User: How does this minibinder sit on its target, integration host factor subunit alpha from Alphaproteobacteria?

Target: MSLTLTRAHIADELYRTIGLSHNESAELVDMFFEEILLCFEKGEEVKLTSFGTFKIRNKKERIGRNPKTGIEAKISSRKVVTFKPSRHVKEKIKN

Starting design: MTRAERYMYMILKAKRTVRKKKRLFPENREELDGRMRRLNKAQRAAELVMEYGDEMEEEEKRRRLSAIMNVILRVMLEIFIFALQKAAENQ

Structure prediction before any mutation:
């Protein structure tokens, strides 16, 4: 059984459960994941392994075409961080 | 915004969230007090970097900031997991 949490899902639950505004919830979640991405890019250690696995998804560099001119252009690669909770944490969430 | 300033902002947001959670869930008060103590310690450390960081060697500053970061992220993750647990209980 696999559970992958999105930023939007976590932010929604912060709003519903703790009563942070939608904007505050989104900001908190974004700050969390962006900082983890910065750490991975710099090679800095993040010690959260007991809670789950952070995965980096690379969106590949690709060639796009300008629809007005037909000229090909590069669309840069980017990285996205997702969080997959550990089995222990998934059991806590289920209950 | 410097790295230390960013972390101060994140700490203050996390503390606000923990305080709100303490009001809503008094049965978790002892655990949440522990999280607040960790955030307070991280806040003092961030304040030192903000005030004296220009006088620190870069490796020492980086090490201090990394330790602060790990506290922030650990507490934020604990908050996220709590919210998801409550969502599961409501389904």
């Amino acid at each position: 059984m696999s559970l992958t949490l999105t930023r939007a899902h976590i932010a929604d639950e912060l709003y519903r459960t703790i009563g942070l505004s939608h904007n505050e919830s989104a900001e908190l979640v974004d700050m969390f994941f962006e900082e983890i991405l910065l750490c991975f890019e710099k090679g800095e250690e993040v010690k959260l392994t007991s809670f789950g696995t952070f995965k980096i998804r690379n969106k590949k560099e690709r060639i796009g075409r300008n629809p007005k001119t037909g000229i090909e252009a590069k669309i840069s690669s980017r990285k996205v961080v997702t969080f997959k909770p550990s089995r222990h944490v998934k059991e806590k969430i289920k209950n | 915004m410097t790295r230390a300033e960013r972390y101060m902002y994140m700490i203050l947001k996390a503390k606000r969230t923990v305080r709100k959670k303490k009001r809503l869930f008094p049965e978790n008060r002892e655990e949440l007090d522990g999280r607040m103590r960790r955030l307070n310690k991280a806040q003092r450390a961030a304040e030192l970097v903000m005030e004296y960081g220009d006088e620190m060697e870069e490796e020492e500053k980086r090490r201090r900031l990394s330790a602060i970061m790990n506290v922030i992220l650990r507490v934020m993750l604990e908050i996220f997991i709590f919210a998801l647990q409550k969502a599961a209980e409501n389904q």

Advisor: Its third helix lays Leu73, Met76, Leu77 and Phe80 against a hydrophobic patch around target Phe32. Its first helix pairs Arg6, Lys13 and Arg16 with target Glu35, Glu27 and Glu24, respectively. All structures, and all verdicts on binding, are computed rather than measured.

User: What do the binder mutations T17I and K20L do?

Advisor: Thr17 and Lys20 both touch target Ile18, and Lys20 hydrogen-bonds to the backbone of target Gly19. The pair is predicted to be harmless, without improving anything, so the start remains the running best. Ile17 reaches target Leu20 and Leu28, while binder Leu20 loses the hydrogen bond; gain and loss may cancel.

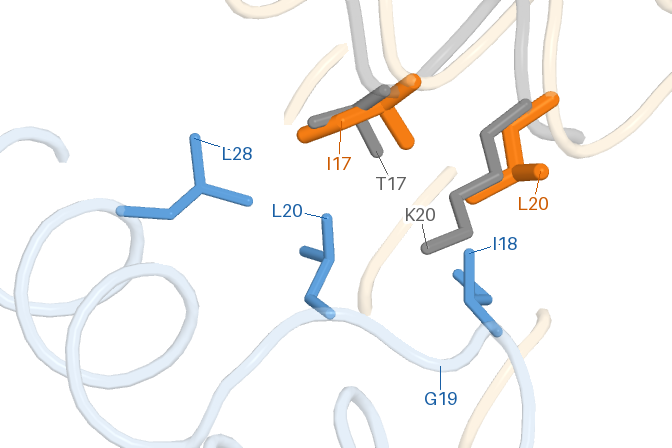
T17I and K20L near target Ile18, Gly19, Leu20 and Leu28, with old side chains gray, new ones orange and target residues blue. Here and below, any dashes link polar atoms that lie close in one sampled model; the discussion ignores those that don't recur across predictions.

User: And F80S with L84E?

Advisor: Phe80 nestles among target Ile10, Leu14, Leu28, Val29 and Phe32; Leu84 meets target Leu5 and Glu13. The variant is predicted to bind far more weakly. It has no reliable placement, but serine probably leaves the hydrophobic pocket empty, and glutamate may repel target Glu13.

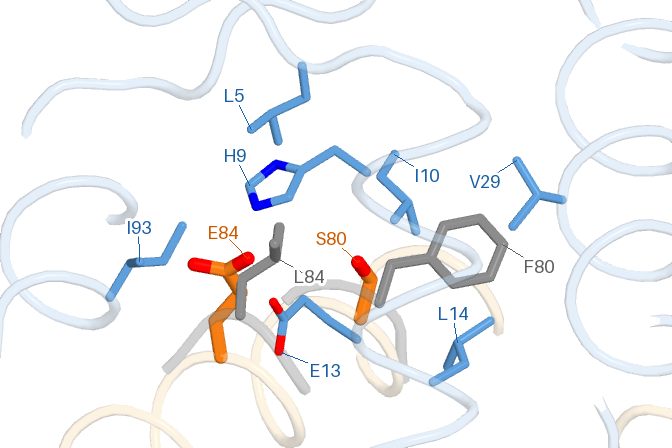
F80S and L84E overlaid on the earlier pose, near target Leu5, Ile10, Glu13 and Leu14.

User: What if L84E accompanies N70R?

Advisor: Asn70 grazes target Lys47, and Leu84 again starts beside target Leu5 and Glu13. This step comes out far behind in the prediction, with no dependable pose. Suspicion falls on the recurring Glu84, though Arg70 could also face a like charge.

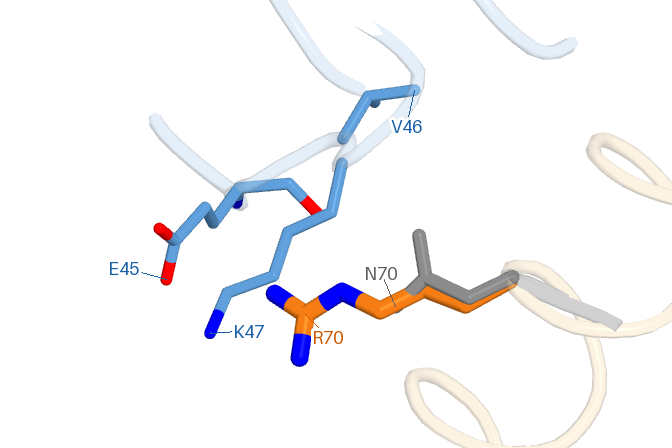
N70R overlaid on the earlier pose, near target Glu45, Val46 and Lys47.

User: How about M10Q and Q85E?

Advisor: Met10 rests on target Met31, while Gln85 brushes target Lys92. The result is expected to be a much weaker binder. Its pose is uncertain, so losing the nonpolar methionine contact is only a plausible cause.

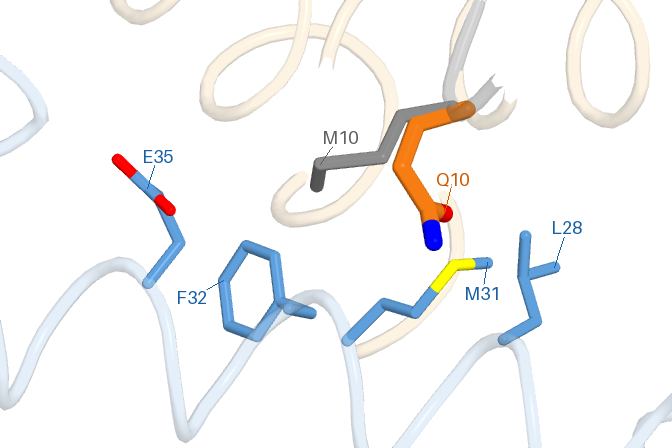
M10Q overlaid on the earlier pose, near target Leu28, Met31, Phe32 and Glu35.

User: What about K20N with F80V?

Advisor: Lys20 bonds to target Gly19, and Phe80 fills the pocket. The variant is inferior by the score. Asn20 only skims the target loop, and Val80 retains just target Ile10, suggesting that both are too short.

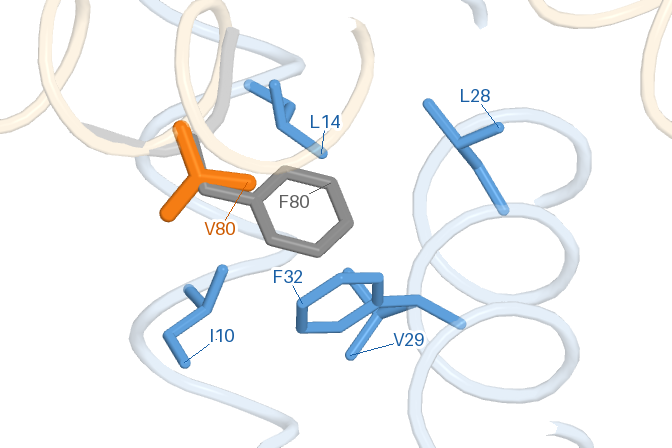
F80V among target Ile10, Leu14, Leu28, Val29 and Phe32.

User: And K20Y with L73I?

Advisor: Lys20 lies against target Ile18 and Gly19, Leu73 against target Phe32 and Glu35. Together the mutations are predicted to be very harmful. No trustworthy pose emerges; tyrosine may crowd the loop, or beta-branched isoleucine may fit the helix poorly.

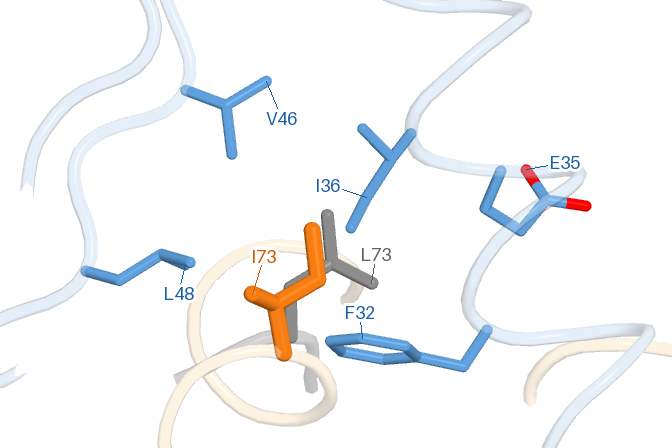
L73I beside target Phe32, Glu35 and Ile36.

User: What happens with I81F and Q85L?

Advisor: Ile81 contacts target Phe51, and Gln85 just reaches target Lys92. This design is predicted to bind more weakly. Phe81 adds target Val89 and Leu85 finds target Ile93, but several contacts around target Glu13, Thr17 and Ile18 disappear. The added bulk may shift the binder.

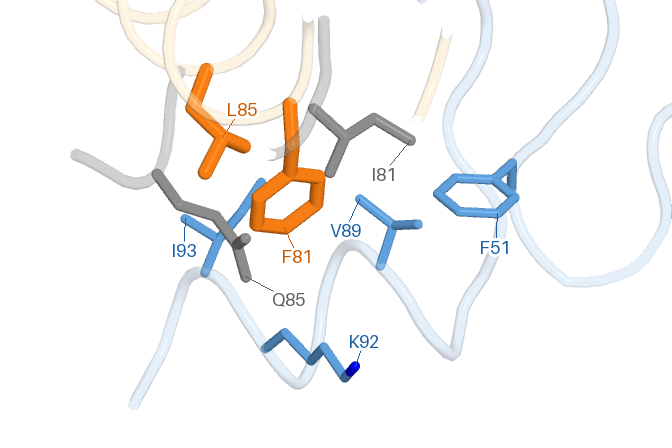
I81F and Q85L near target Phe51, Val89, Lys92 and Ile93.

User: And Y7H plus F82Y?

Advisor: Tyr7 hydrogen-bonds to target Glu35, and Phe82 leans on target Thr17. The pair comes out behind in the prediction. Its geometry is unresolved, though the shorter histidine might miss that bond.

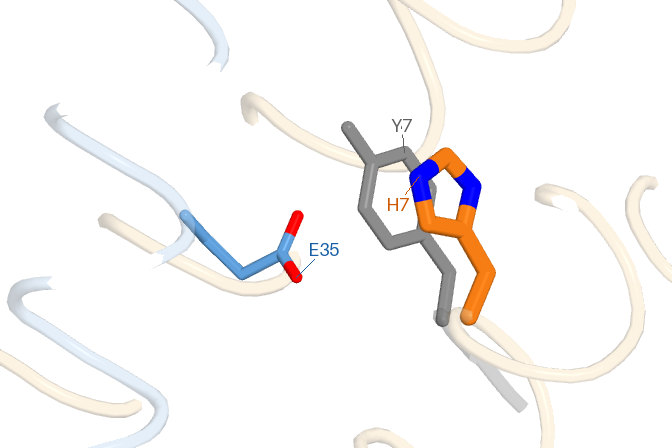
Y7H beside target Glu35.

User: How do F80L and A83I fare?

Advisor: Phe80 occupies the pocket, with Ala83 a turn away against target Glu13, Leu14 and Thr17. By the score, the variant is greatly inferior. It cannot be placed reliably; leucine may underfill the pocket, or isoleucine may crowd its neighbours.

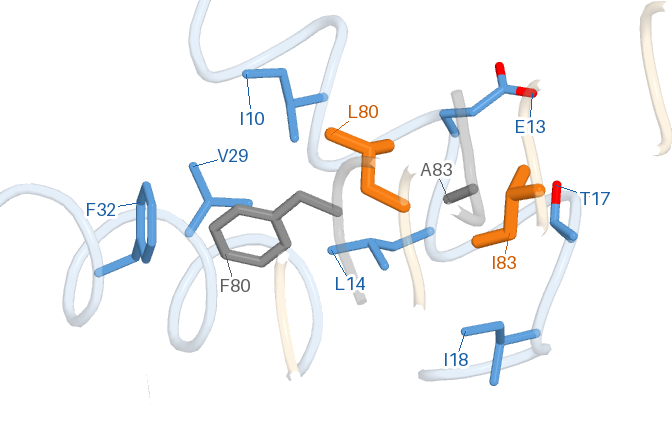
F80L and A83I near target Ile10, Leu14, Thr17 and Phe32.

User: What about L73M and A83L?

Advisor: Leu73 touches target Phe32 and Glu35, while Ala83 faces target Glu13, Leu14 and Thr17. A weaker binder is expected, so the start is still the running best. Met73 adds target Ile36, Leu83 finds no new partner, and binder Lys13 trades target Glu27 and Met31 for Glu24. The longer side chains may nudge the helices out of position.

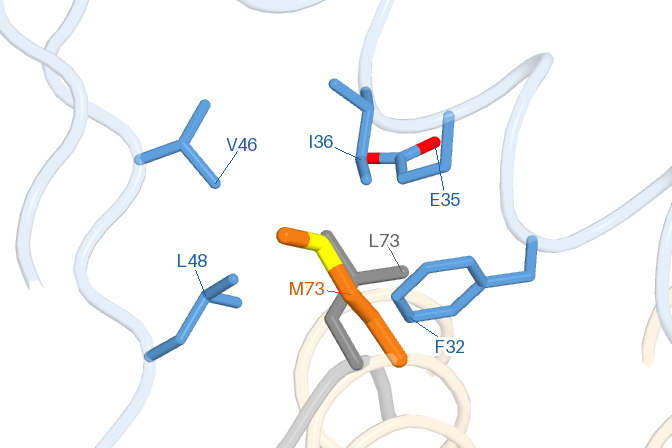
L73M beside target Phe32, Glu35 and Ile36.

User: And M69R with A83V?

Advisor: Met69 lies on target Glu35 and Cys39; Ala83 has those same partners, target Glu13, Leu14 and Thr17. This variant is predicted to bind more tightly and becomes the running best. Arg69 preserves methionine's contacts and adds a salt bridge to target Glu44, while Val83 extends to target Ile18. Either could explain the gain.

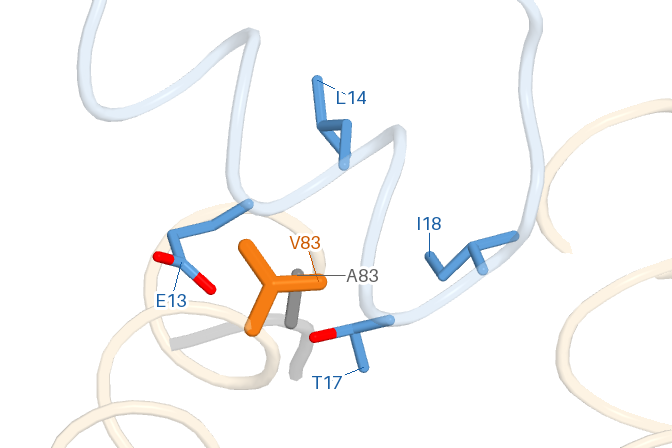
A83V against target Glu13, Leu14, Thr17 and Ile18.

User: What do R62N and R74T do on that background?

Advisor: Arg62 hardly reaches target Glu44. Arg74 touches target Leu48 and Thr49, bonding to the latter's backbone. The step is predicted to be helpful, and both mutations carry forward. Asn62 has no lasting contact, and Thr74 keeps the backbone bond. The contacts do not explain the gain, though less positive charge near target Lys47 might help.

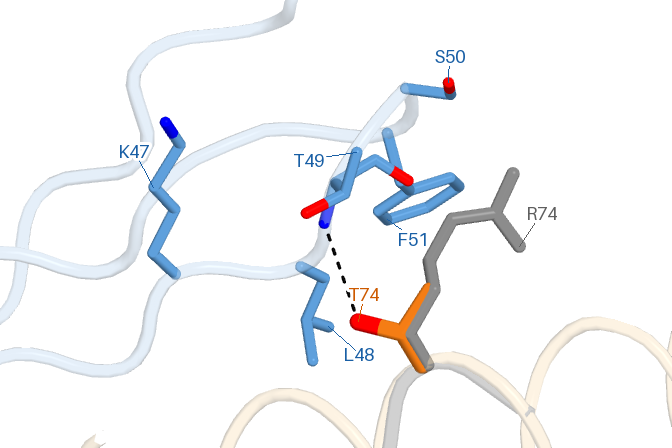
R74T near target Lys47, Leu48 and Thr49.

User: How about F82T and V83F?

Advisor: Phe82 now only grazes target Thr17, while Val83 meets target Glu13, Leu14, Thr17 and Ile18. The prediction puts this pair behind the running best. Thr82 makes no stable contact, Phe83 loses target Glu13, and binder Phe25 and Lys86 leave target Thr17. The ring may wedge the surfaces apart.

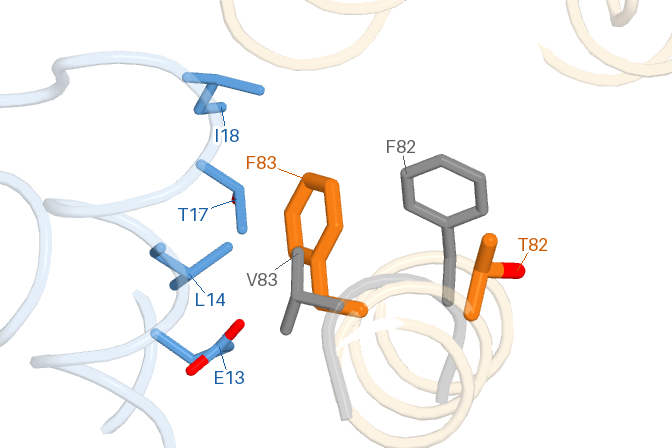
V83F and F82T near target Glu13, Leu14, Thr17 and Ile18.

User: And K13F with L48Y?

Advisor: Lys13 pairs with target Glu27 and touches target Met31; binder Leu48, in the second helix, has no regular target partner. The variant is about level by the score and is not kept. Phe13 spreads over target Glu24, Glu27, Leu28 and Met31, while Tyr48 stays uninvolved. The extra packing may just offset the salt bridges lost from binder Lys13 and Arg16.

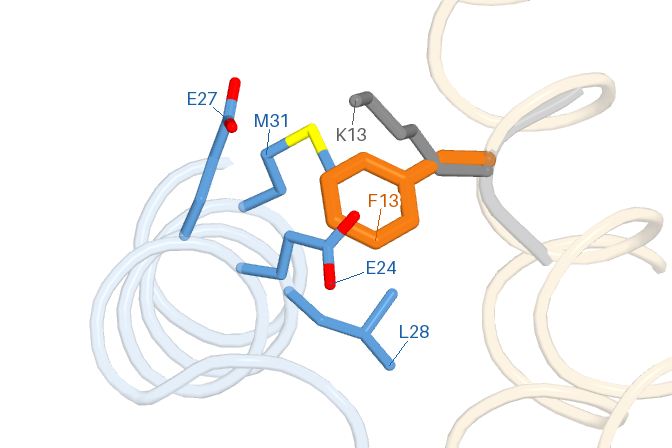
K13F against target Glu24, Glu27, Leu28 and Met31.

User: What about T17I with K21M?

Advisor: Binder Thr17 rests on target Ile18, which Lys21 only brushes. This design is superior by the score and becomes the running best. Ile17 again reaches target Leu20 and Leu28, Met21 settles on target Ile18, and binder Lys20 gains a bond to that residue's backbone. T17I gave no net gain alongside K20L, so adding Met21 or retaining Lys20 may matter, although the background also differs.

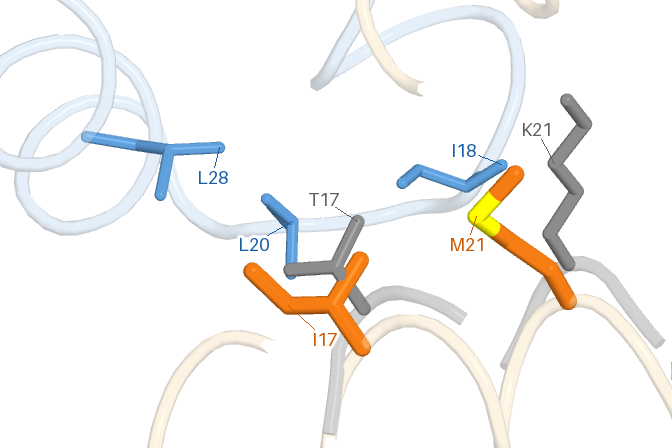
T17I and K21M near target Ile18, Leu20 and Leu28.

User: And V83A with A87I?

Advisor: Val83 touches target Glu13, Leu14, Thr17 and Ile18, and Ala87 meets target Glu13. The combination is predicted to be harmful and is dropped. Ala83 gains a backbone hydrogen bond to target Thr17 but loses target Ile18, while Ile87 finds nothing new. Lost packing or extra bulk beside the glutamate could be responsible.

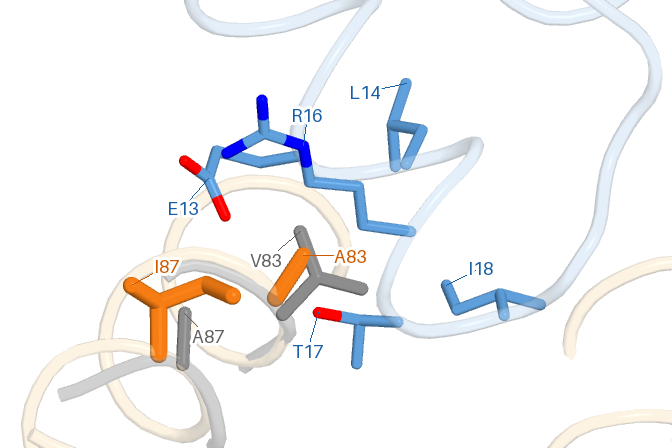
V83A and A87I near target Glu13, Leu14, Thr17 and Ile18.

User: Which design is best overall?

Advisor: The one carrying T17I, K21M, R62N, M69R, R74T and A83V. It is predicted to bind far more tightly than the start, with a confidently modelled interface.

Final design: MTRAERYMYMILKAKRIVRKMKRLFPENREELDGRMRRLNKAQRAAELVMEYGDEMEEEEKNRRLSAIRNVILTVMLEIFIFVLQKAAENQ

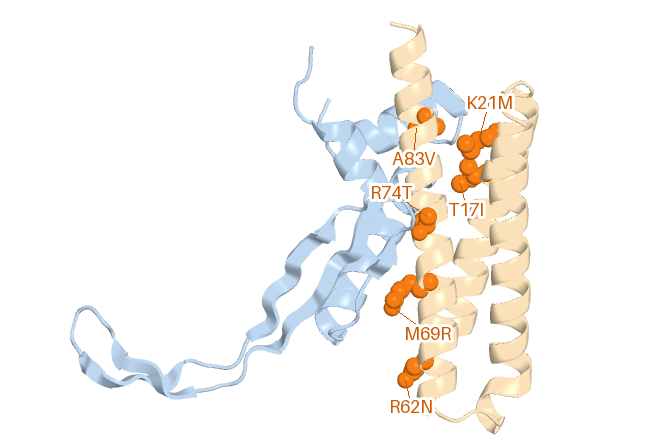
The final complex, with the target pale blue, the binder pale orange and side chains that differ from the start as orange spheres.

User: What does this target want from a binder?

Advisor: Mutations came in pairs, so individual preferences are inferences. The predictions favor a hydrophobic third-helix face of Leu73, Met76, Leu77, Phe80 and Leu84, with a large aromatic at 80 and a modest valine at 83. On the first helix, they favor nonpolar Met10 against target Met31, and Ile17 and Met21 around target Ile18, Leu20 and Leu28.

Around that core, they favor polar partners: binder Arg6, Tyr7, Lys13, Arg16 and Arg69 for the target's glutamates, and binder Lys20 and Thr74 for its backbone. They argue against shrinking binder position 80, going larger than valine at 83, or putting an acid at 84, and against adding bulk that gains contacts at the expense of existing ones.